The target is a DUF6265 domain-containing protein from Chitinophaga.

Target sequence: MKQFLFTCVLVAFAAFASGQSANDFQKLEWLVGKWIKVNTKPGRSGFERWESTNPGSMKGLGLTLNGSDTVFIERLQLLARDNAIYYVADVGENKTLTYFKLTSISNNGFTCEDPNHDFPRKIVYELAGKKLKVTTSGNGKSTDFFFEKE

Starting binder sequence: MAKVYFNTKGFSERQLEELEELMRELMEEKRERGDNDGLTDDDVSNVMEFLPPAAALAFRIRQ

Modelled complex:
Amino acid sequence: MKQFLFTCVLVAFAAFASGQSANDFQKLEWLVGKWIKVNTKPGRSGFERWESTNPGSMKGLGLTLNGSDTVFIERLQLLARDNAIYYVADVGENKTLTYFKLTSISNNGFTCEDPNHDFPRKIVYELAGKKLKVTTSGNGKSTDFFFEKE
Amino acid sequence: MAKVYFNTKGFSERQLEELEELMRELMEEKRERGDNDGLTDDDVSNVMEFLPPAAALAFRIRQ
Repeated sequence: MKQFLFTCVLVAFAAFASGQSANDFQKLEWLVGKWIKVNTKPGRSGFERWESTNPGSMKGLGLTLNGSDTVFIERLQLLARDNAIYYVADVGENKTLTYFKLTSISNNGFTCEDPNHDFPRKIVYELAGKKLKVTTSGNGKSTDFFFEKE
Repeated sequence: MAKVYFNTKGFSERQLEELEELMRELMEEKRERGDNDGLTDDDVSNVMEFLPPAAALAFRIRQ
């Protein structure tokens, strides 16, 4: 009798945990597409493009340009893994990935964090219609980035 | 004058040149509007708006 009840409780708990990450990842589908950076300086431009790759996986590409020069390339991912979702960034030449765990997810935004990173320690995406605000922050400082969907 | 320090580990020469150009433009804009005060966090954050969001870039202002 007691052993049977214990087994049923464990099965229910495991099923609940598995479903949460998949449901939460579907809330991110609004990000798919091309987002044009706005409020740039004259001669400067940029965009962020996201596409679904596999269930629980998206890849992003960010370009920052000055005239015809591509100055920065950001390779980004959103990955459902180990009952969590990660924002993964690869920027620059040293091939180092930074993982930010998603700590908040809604149908119009997400927050991801790595408290052990130098900067940023927190990245927030906030959707309003066709407008996107991305905020990076850490150590009492923050910067906002503004995009509009193509 | 206050000094700004960026953590630019991993930046290429071209990326460092871009950052220097952005900082020069900031200083010129401040001068043109008569702002002779030192650099603030907001001033530097405005420069960072023109850099990639996911760059591991931190700054510090020192006296």

Every structure and outcome here is a computed prediction that has not been tested in the laboratory.

What does L22N+A56I do to the starting binder, the first parent? The modelled interface deteriorates sharply. In the parent, L22 in helix 1 rests against target K41 and R44, while A56 grazes target H117, F119 and P120. The new design cannot be placed reliably, so lost nonpolar packing and crowding are only possible causes.

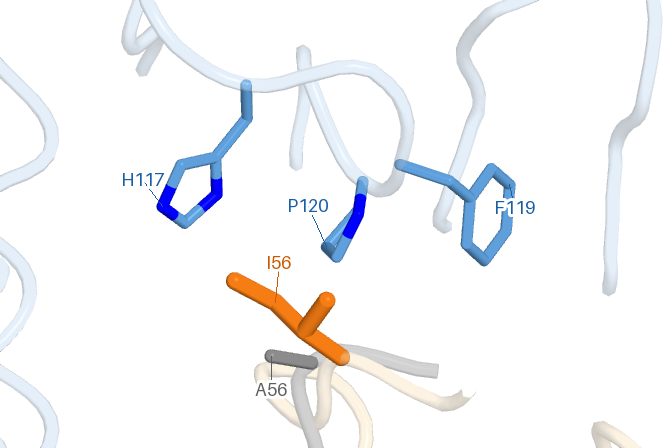
A56I beside target H117, F119 and P120, with the old side chain gray, the new one orange and target residues blue. Here and below, any dashes link polar atoms that lie close in one sampled model; the text counts only contacts that most of the models share.

How does E18N+E49V fare? The calculation strongly disfavors it, and finds no dependable pose. Binder E18 forms a salt bridge with target R44 and a hydrogen bond with N66, while binder E49 has a backbone hydrogen bond to target K37. Asparagine is shorter than glutamate and uncharged, so it could not keep that bridge.

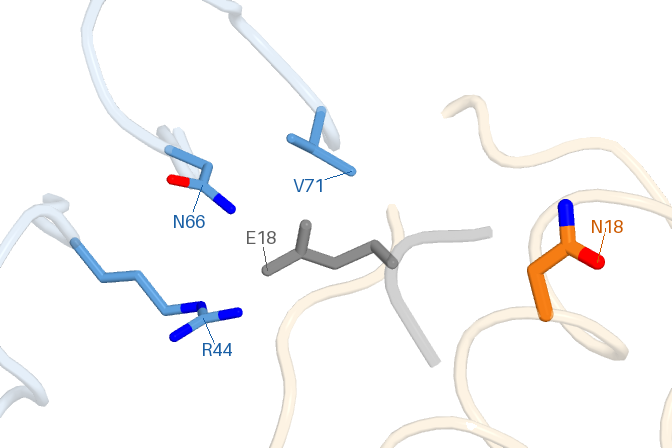
E18N laid onto the parent's pose, near target R44, N66 and V71.

What follows from S12K+E49N+P52Y? By the model, this design is far less likely to bind. The parent's S12 only brushes target E93, but E49 bonds to target K37 and the loop residue P52 lies against target F72 and E74. With the new placement uncertain, no single swap can be blamed.

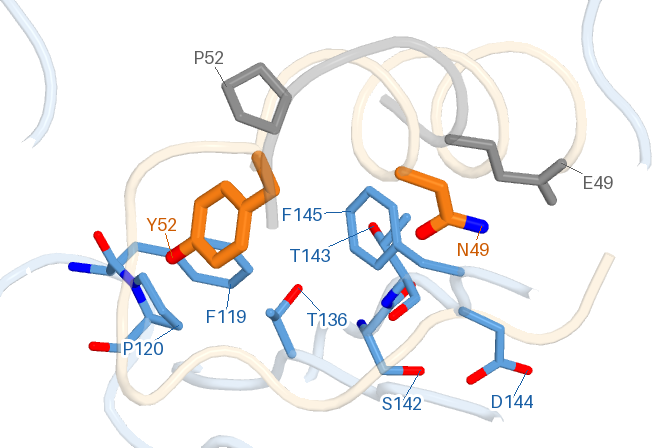
P52Y and E49N overlaid on the parent's pose, with target F119, T143 and F145.

How does E29L+L57T compare with the parent? It is heavily disfavored by the calculation and has no settled position. Leucine cannot reproduce the salt bridge from binder E29 to target K41, and threonine offers less nonpolar surface than binder L57, which skims target F119. Either loss might matter.

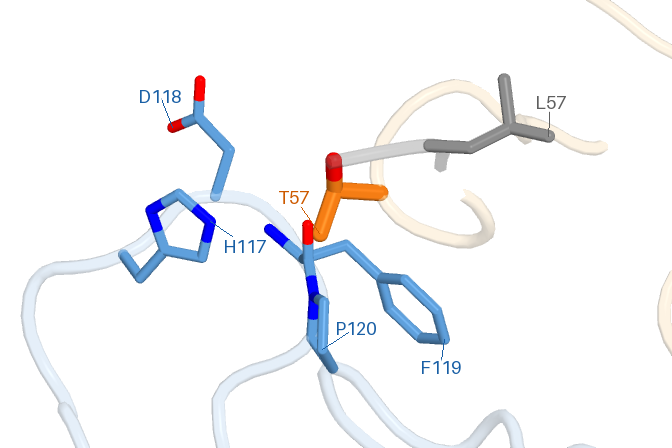
L57T laid onto the parent's pose, with target H117, D118, F119 and P120.

What happens with R14L+A56E? Binding becomes much less likely, by the model, and no clear pose emerges. The binder gives up the charge that pairs R14 with target D69, and gains a carboxylate near target F119 and P120, whose nonpolar rings probably suit it poorly.

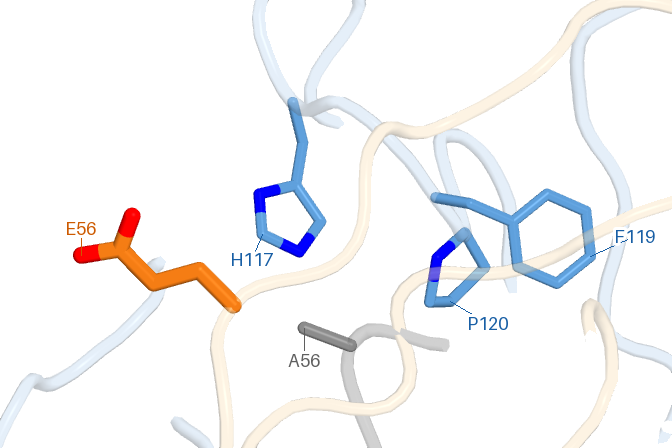
A56E overlaid on the parent's pose, with target H117, F119 and P120.

And F11L+L22I? The modelled interface deteriorates greatly, leaving the pose undetermined. Binder F11 leans on target F72, and binder L22 on target K41 and R44. Both replacements remain hydrophobic, which suggests that shape, or isoleucine's weaker preference for helices, matters here.

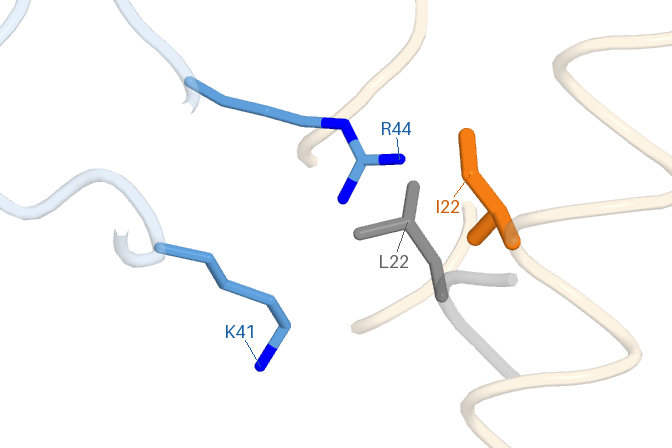
L22I beside target K41 and R44.

What does S45M+M48Y do in helix 2? The modelled interface improves, and this design becomes the parent. Binder S45 hydrogen-bonds to target T143 and the S142 backbone; M45 trades those bonds for packing against target F119 and K141. Binder Y48 keeps methionine's contacts with target F119 and T143, reaches F145 and hydrogen-bonds to T136. The larger side chains plausibly cover this partly aromatic surface better, though their shares cannot be separated.

Elsewhere, binder D41 gains a salt bridge to target K141, and binder E18 and P52 meet target F72 and T64, respectively. Binder Q15 stops packing against target V71, and binder F59 leaves target K141.

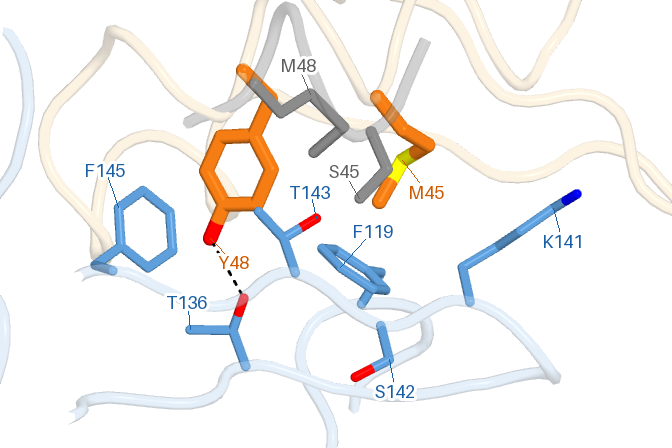
M48Y and S45M among target F119, T136, K141, S142, T143 and F145.

How does the new parent respond to L51A+P53V+A54Q? The calculation strongly disfavors the change. Binder L51 touches target F72, binder P53 sits against target V134, F145 and F147, and binder A54 has a backbone hydrogen bond to target E74. No trustworthy pose remains, perhaps because the swaps alter both hydrophobic packing and the entry into helix 3.

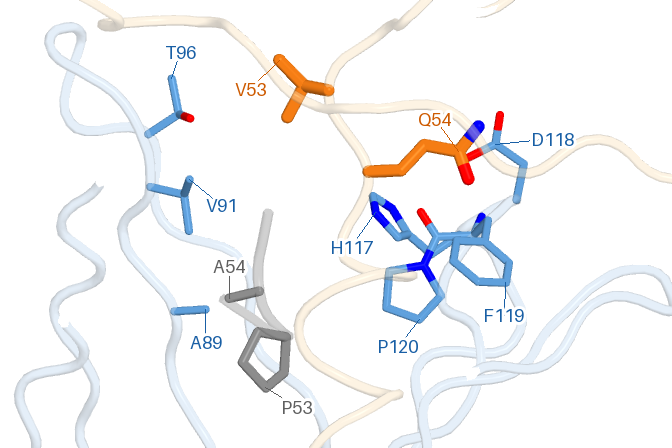
P53V and A54Q laid onto the parent's pose, with target V91, H117 and F119.

What comes of F50Y+L51I? The design is much less likely to bind, by the model. Binder F50 lies along target T40 and K41, and binder L51 against target F72. An added hydroxyl and a shifted branch are modest changes, and without a reliable pose the contacts do not explain the drop.

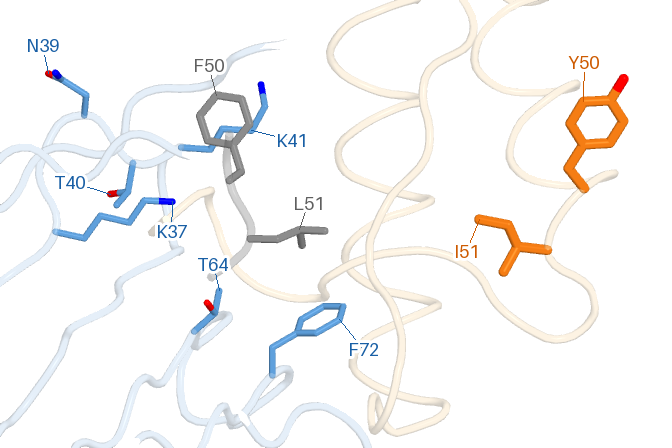
F50Y and L51I overlaid on the parent's pose, with target T40, K41 and F72.

What about I61P+Q63H, near the binder's end? The modelled interface deteriorates severely, with no definite placement. Binder I61 contacts target N139, whereas Q63 has no lasting partner. Proline lacks a backbone amide hydrogen and may disrupt the strand that holds position 61.

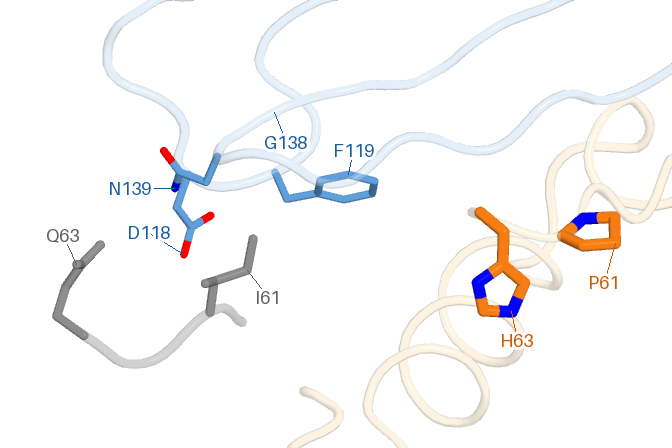
I61P and Q63H laid onto the parent's pose, with target F119, G138 and N139.

How does D41N+A56E turn out? It is strongly disfavored by the calculation, and its pose is unresolved. Asparagine removes the charge pairing binder D41 with target K141. Binder A56 nestles against target F119 and P120, so glutamate again seems a poor match, although neither design containing it isolates its effect.

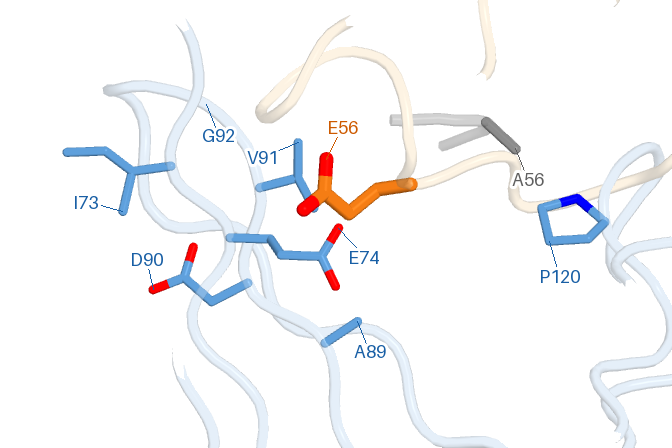
A56E overlaid on the parent's pose, with target E74, V91 and P120.

What is the effect of E49S+F50Y? By the model, this design is more likely to bind, and both swaps carry forward. Binder S49 retains the backbone hydrogen bond to target K37, binder Y50 keeps the packing against target T40 and K41, and binder Q15 regains its packing against target V71. Such similar contacts leave the gain largely unexplained. Since tyrosine is accepted here, L51I becomes the likelier culprit in F50Y+L51I.

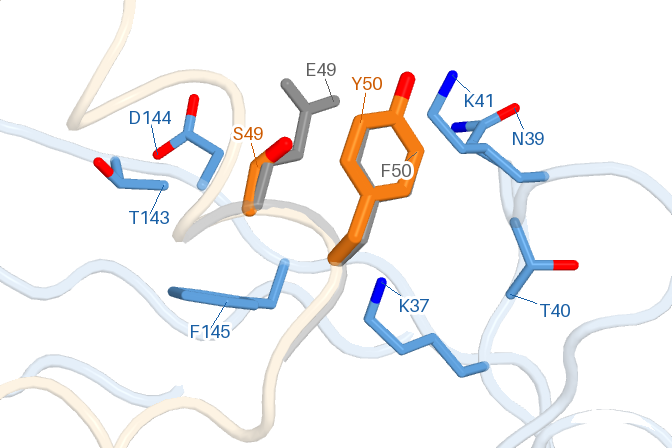
F50Y and E49S near target K37, N39, T40 and K41.

Where does Y48F+L57P+F59Y lead? The modelled interface deteriorates drastically, and the binder cannot be positioned with confidence. Phenylalanine lacks the hydroxyl that binder Y48 offers target T136. Binder L57 now lies against target V91, T98, F100 and H117, and binder F59 against target F119. Proline could both shrink the contact at 57 and distort helix 3.

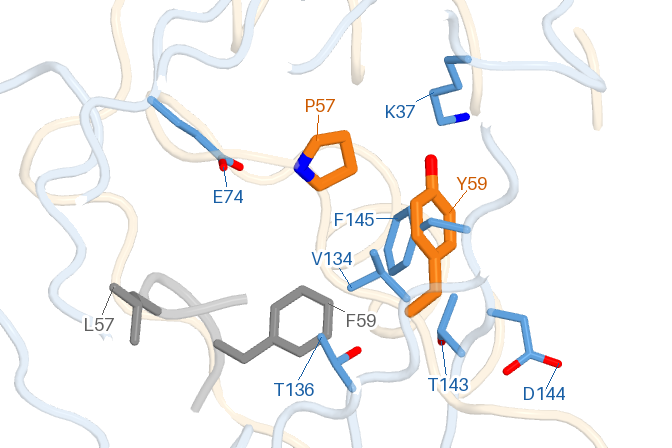
L57P and F59Y laid onto the parent's pose, with target V134, T136 and F145.

How does the calculation treat E18Y+E29A+A54G? It disfavors the design. Binder Y18 spreads over target R44, T64, N66, V71 and F72, but loses glutamate's salt bridge and hydrogen bond. Binder A29 gives up the bridge to target K41, while G54 keeps the backbone bond to target E74 without alanine's packing. Binder L51 gains a backbone bond to target K37, and Q15 loses packing against target V71. The added contacts may not repay the lost charge pairs.

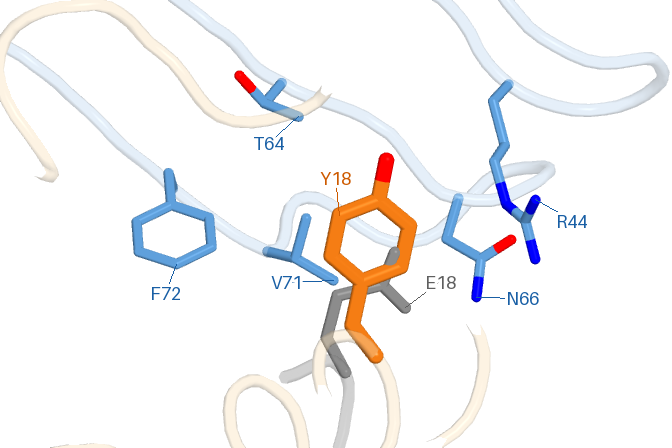
E18Y among target R44, T64, N66, V71 and F72.

What does A55S+L57P+F59Y bring? The model makes binding far less likely and offers no firm pose. The parent's A55 has a backbone hydrogen bond to target E74, while L57 and F59 cover the target's surface around F100 and F119. Proline in helix 3 is again suspect, but F59Y accompanies it both times.

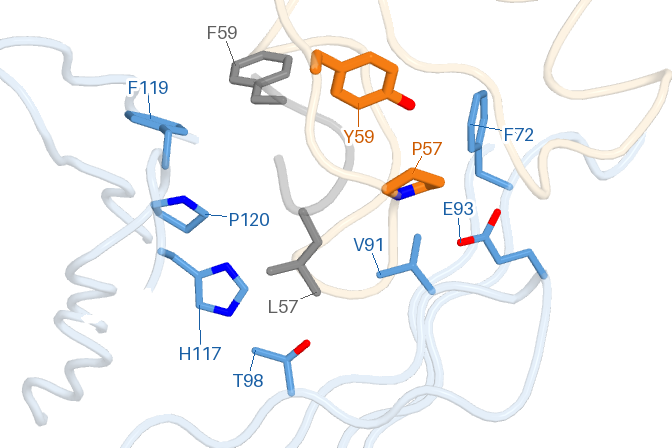
L57P and F59Y overlaid on the parent's pose, with target V91, T98, H117 and F119.

And Y50I+L51I? The calculation disfavors it by a wide margin, leaving its placement in doubt. Isoleucines branch close to the backbone and may fail to copy the fit of binder Y50 on target T40 and K41, or of binder L51 on target F72.

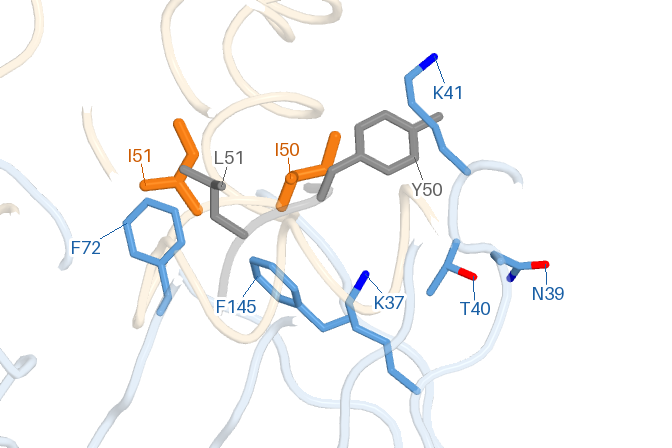
Y50I and L51I laid onto the parent's pose, with target T40, K41 and F72.

How does E18Q+P53M perform? Its modelled interface deteriorates steeply, with no reliable arrangement. Glutamine keeps the size of binder E18 but lacks the charge for target R44. Methionine replaces a rigid proline resting on target V134 and F145. Lost charge, lost rigidity or both could be responsible.

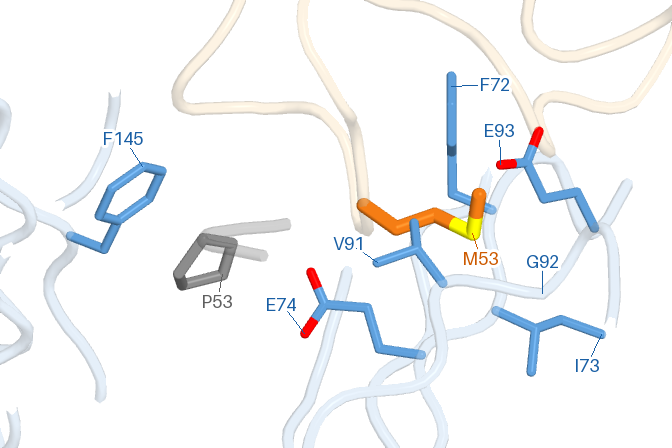
P53M overlaid on the parent's pose, with target F72, E74, V91 and F145.

What results from F11Y+E21A? The design is about as likely to bind as the parent, by the model, and the parent stays. Binder Y11 meets target F72 as phenylalanine does, while A21 loses a salt bridge and only grazes target R44. That bridge appears dispensable, perhaps because binder E18 and E25 can pair with the same arginine.

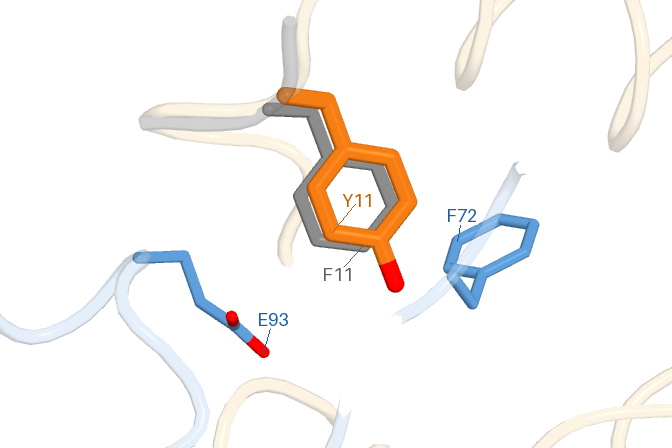
F11Y beside target F72 and E93.

What happens with M23F+P52H+A55S? The calculation favors this design, and its swaps are kept. Where binder P52 rests on target T64, F72 and E74, H52 hydrogen-bonds to target E48 and lies against G62 and E74. Binder S55 hydrogen-bonds to target E74 in place of alanine's backbone bond. These donors plausibly suit the target's acidic patch, though an indirect contribution from binder position 23, which has no steady target contact before or after, remains possible. Meanwhile, binder E25 gains packing against target K41, binder R14 leaves target V71, and binder A54 loses its backbone bond to target E74.

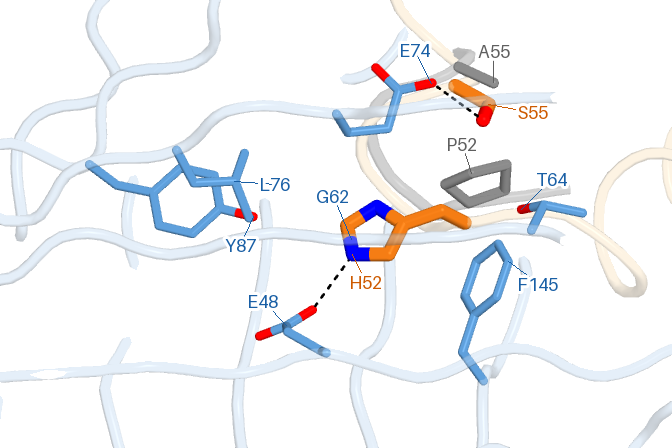
P52H and A55S among target E48, G62, T64 and E74.

The best design overall combines M23F+S45M+M48Y+E49S+F50Y+P52H+A55S and is, by the model, far more likely to bind than the starting binder.

Final binder sequence: MAKVYFNTKGFSERQLEELEELFRELMEEKRERGDNDGLTDDDVMNVYSYLHPASALAFRIRQ

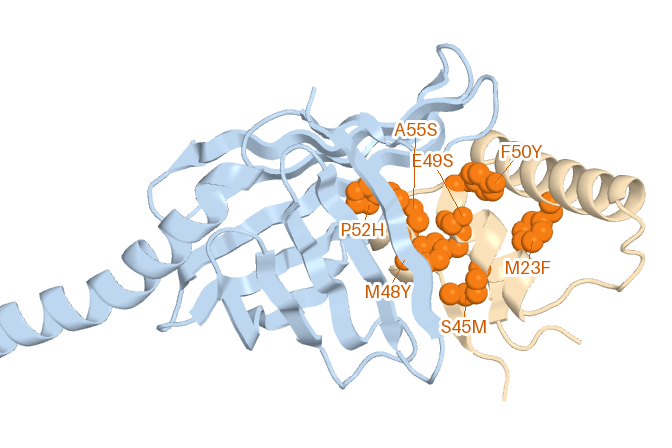
The final complex, with the target pale blue, the binder pale orange and side chains that differ from the start as orange spheres.

Against this target, the predictions favor an acidic face on helix 1, with binder E18, E25 and E29 meeting target R44 and K41, and binder R14 pairing with target D69. Target F72 is covered by leucine at binder position 51 and an aromatic ring at 11. Methionine at 45 and tyrosine at 48 together suit the target's surface around F119, T136 and F145, with binder D41 pairing with target K141. Serine at 49 and tyrosine at 50 are favored along target K37 to K41, as are hydrogen-bond donors at 52 and 55 facing target E48 and E74. Binder P53 and L57 supply further hydrophobic packing.

The calculation disfavors designs that remove the charge at binder position 18 or 29, replace L22, L51 or P53, enlarge A56, or put proline at 57 or 61. Each of those swaps comes with others, so these cautions are inferences from combinations.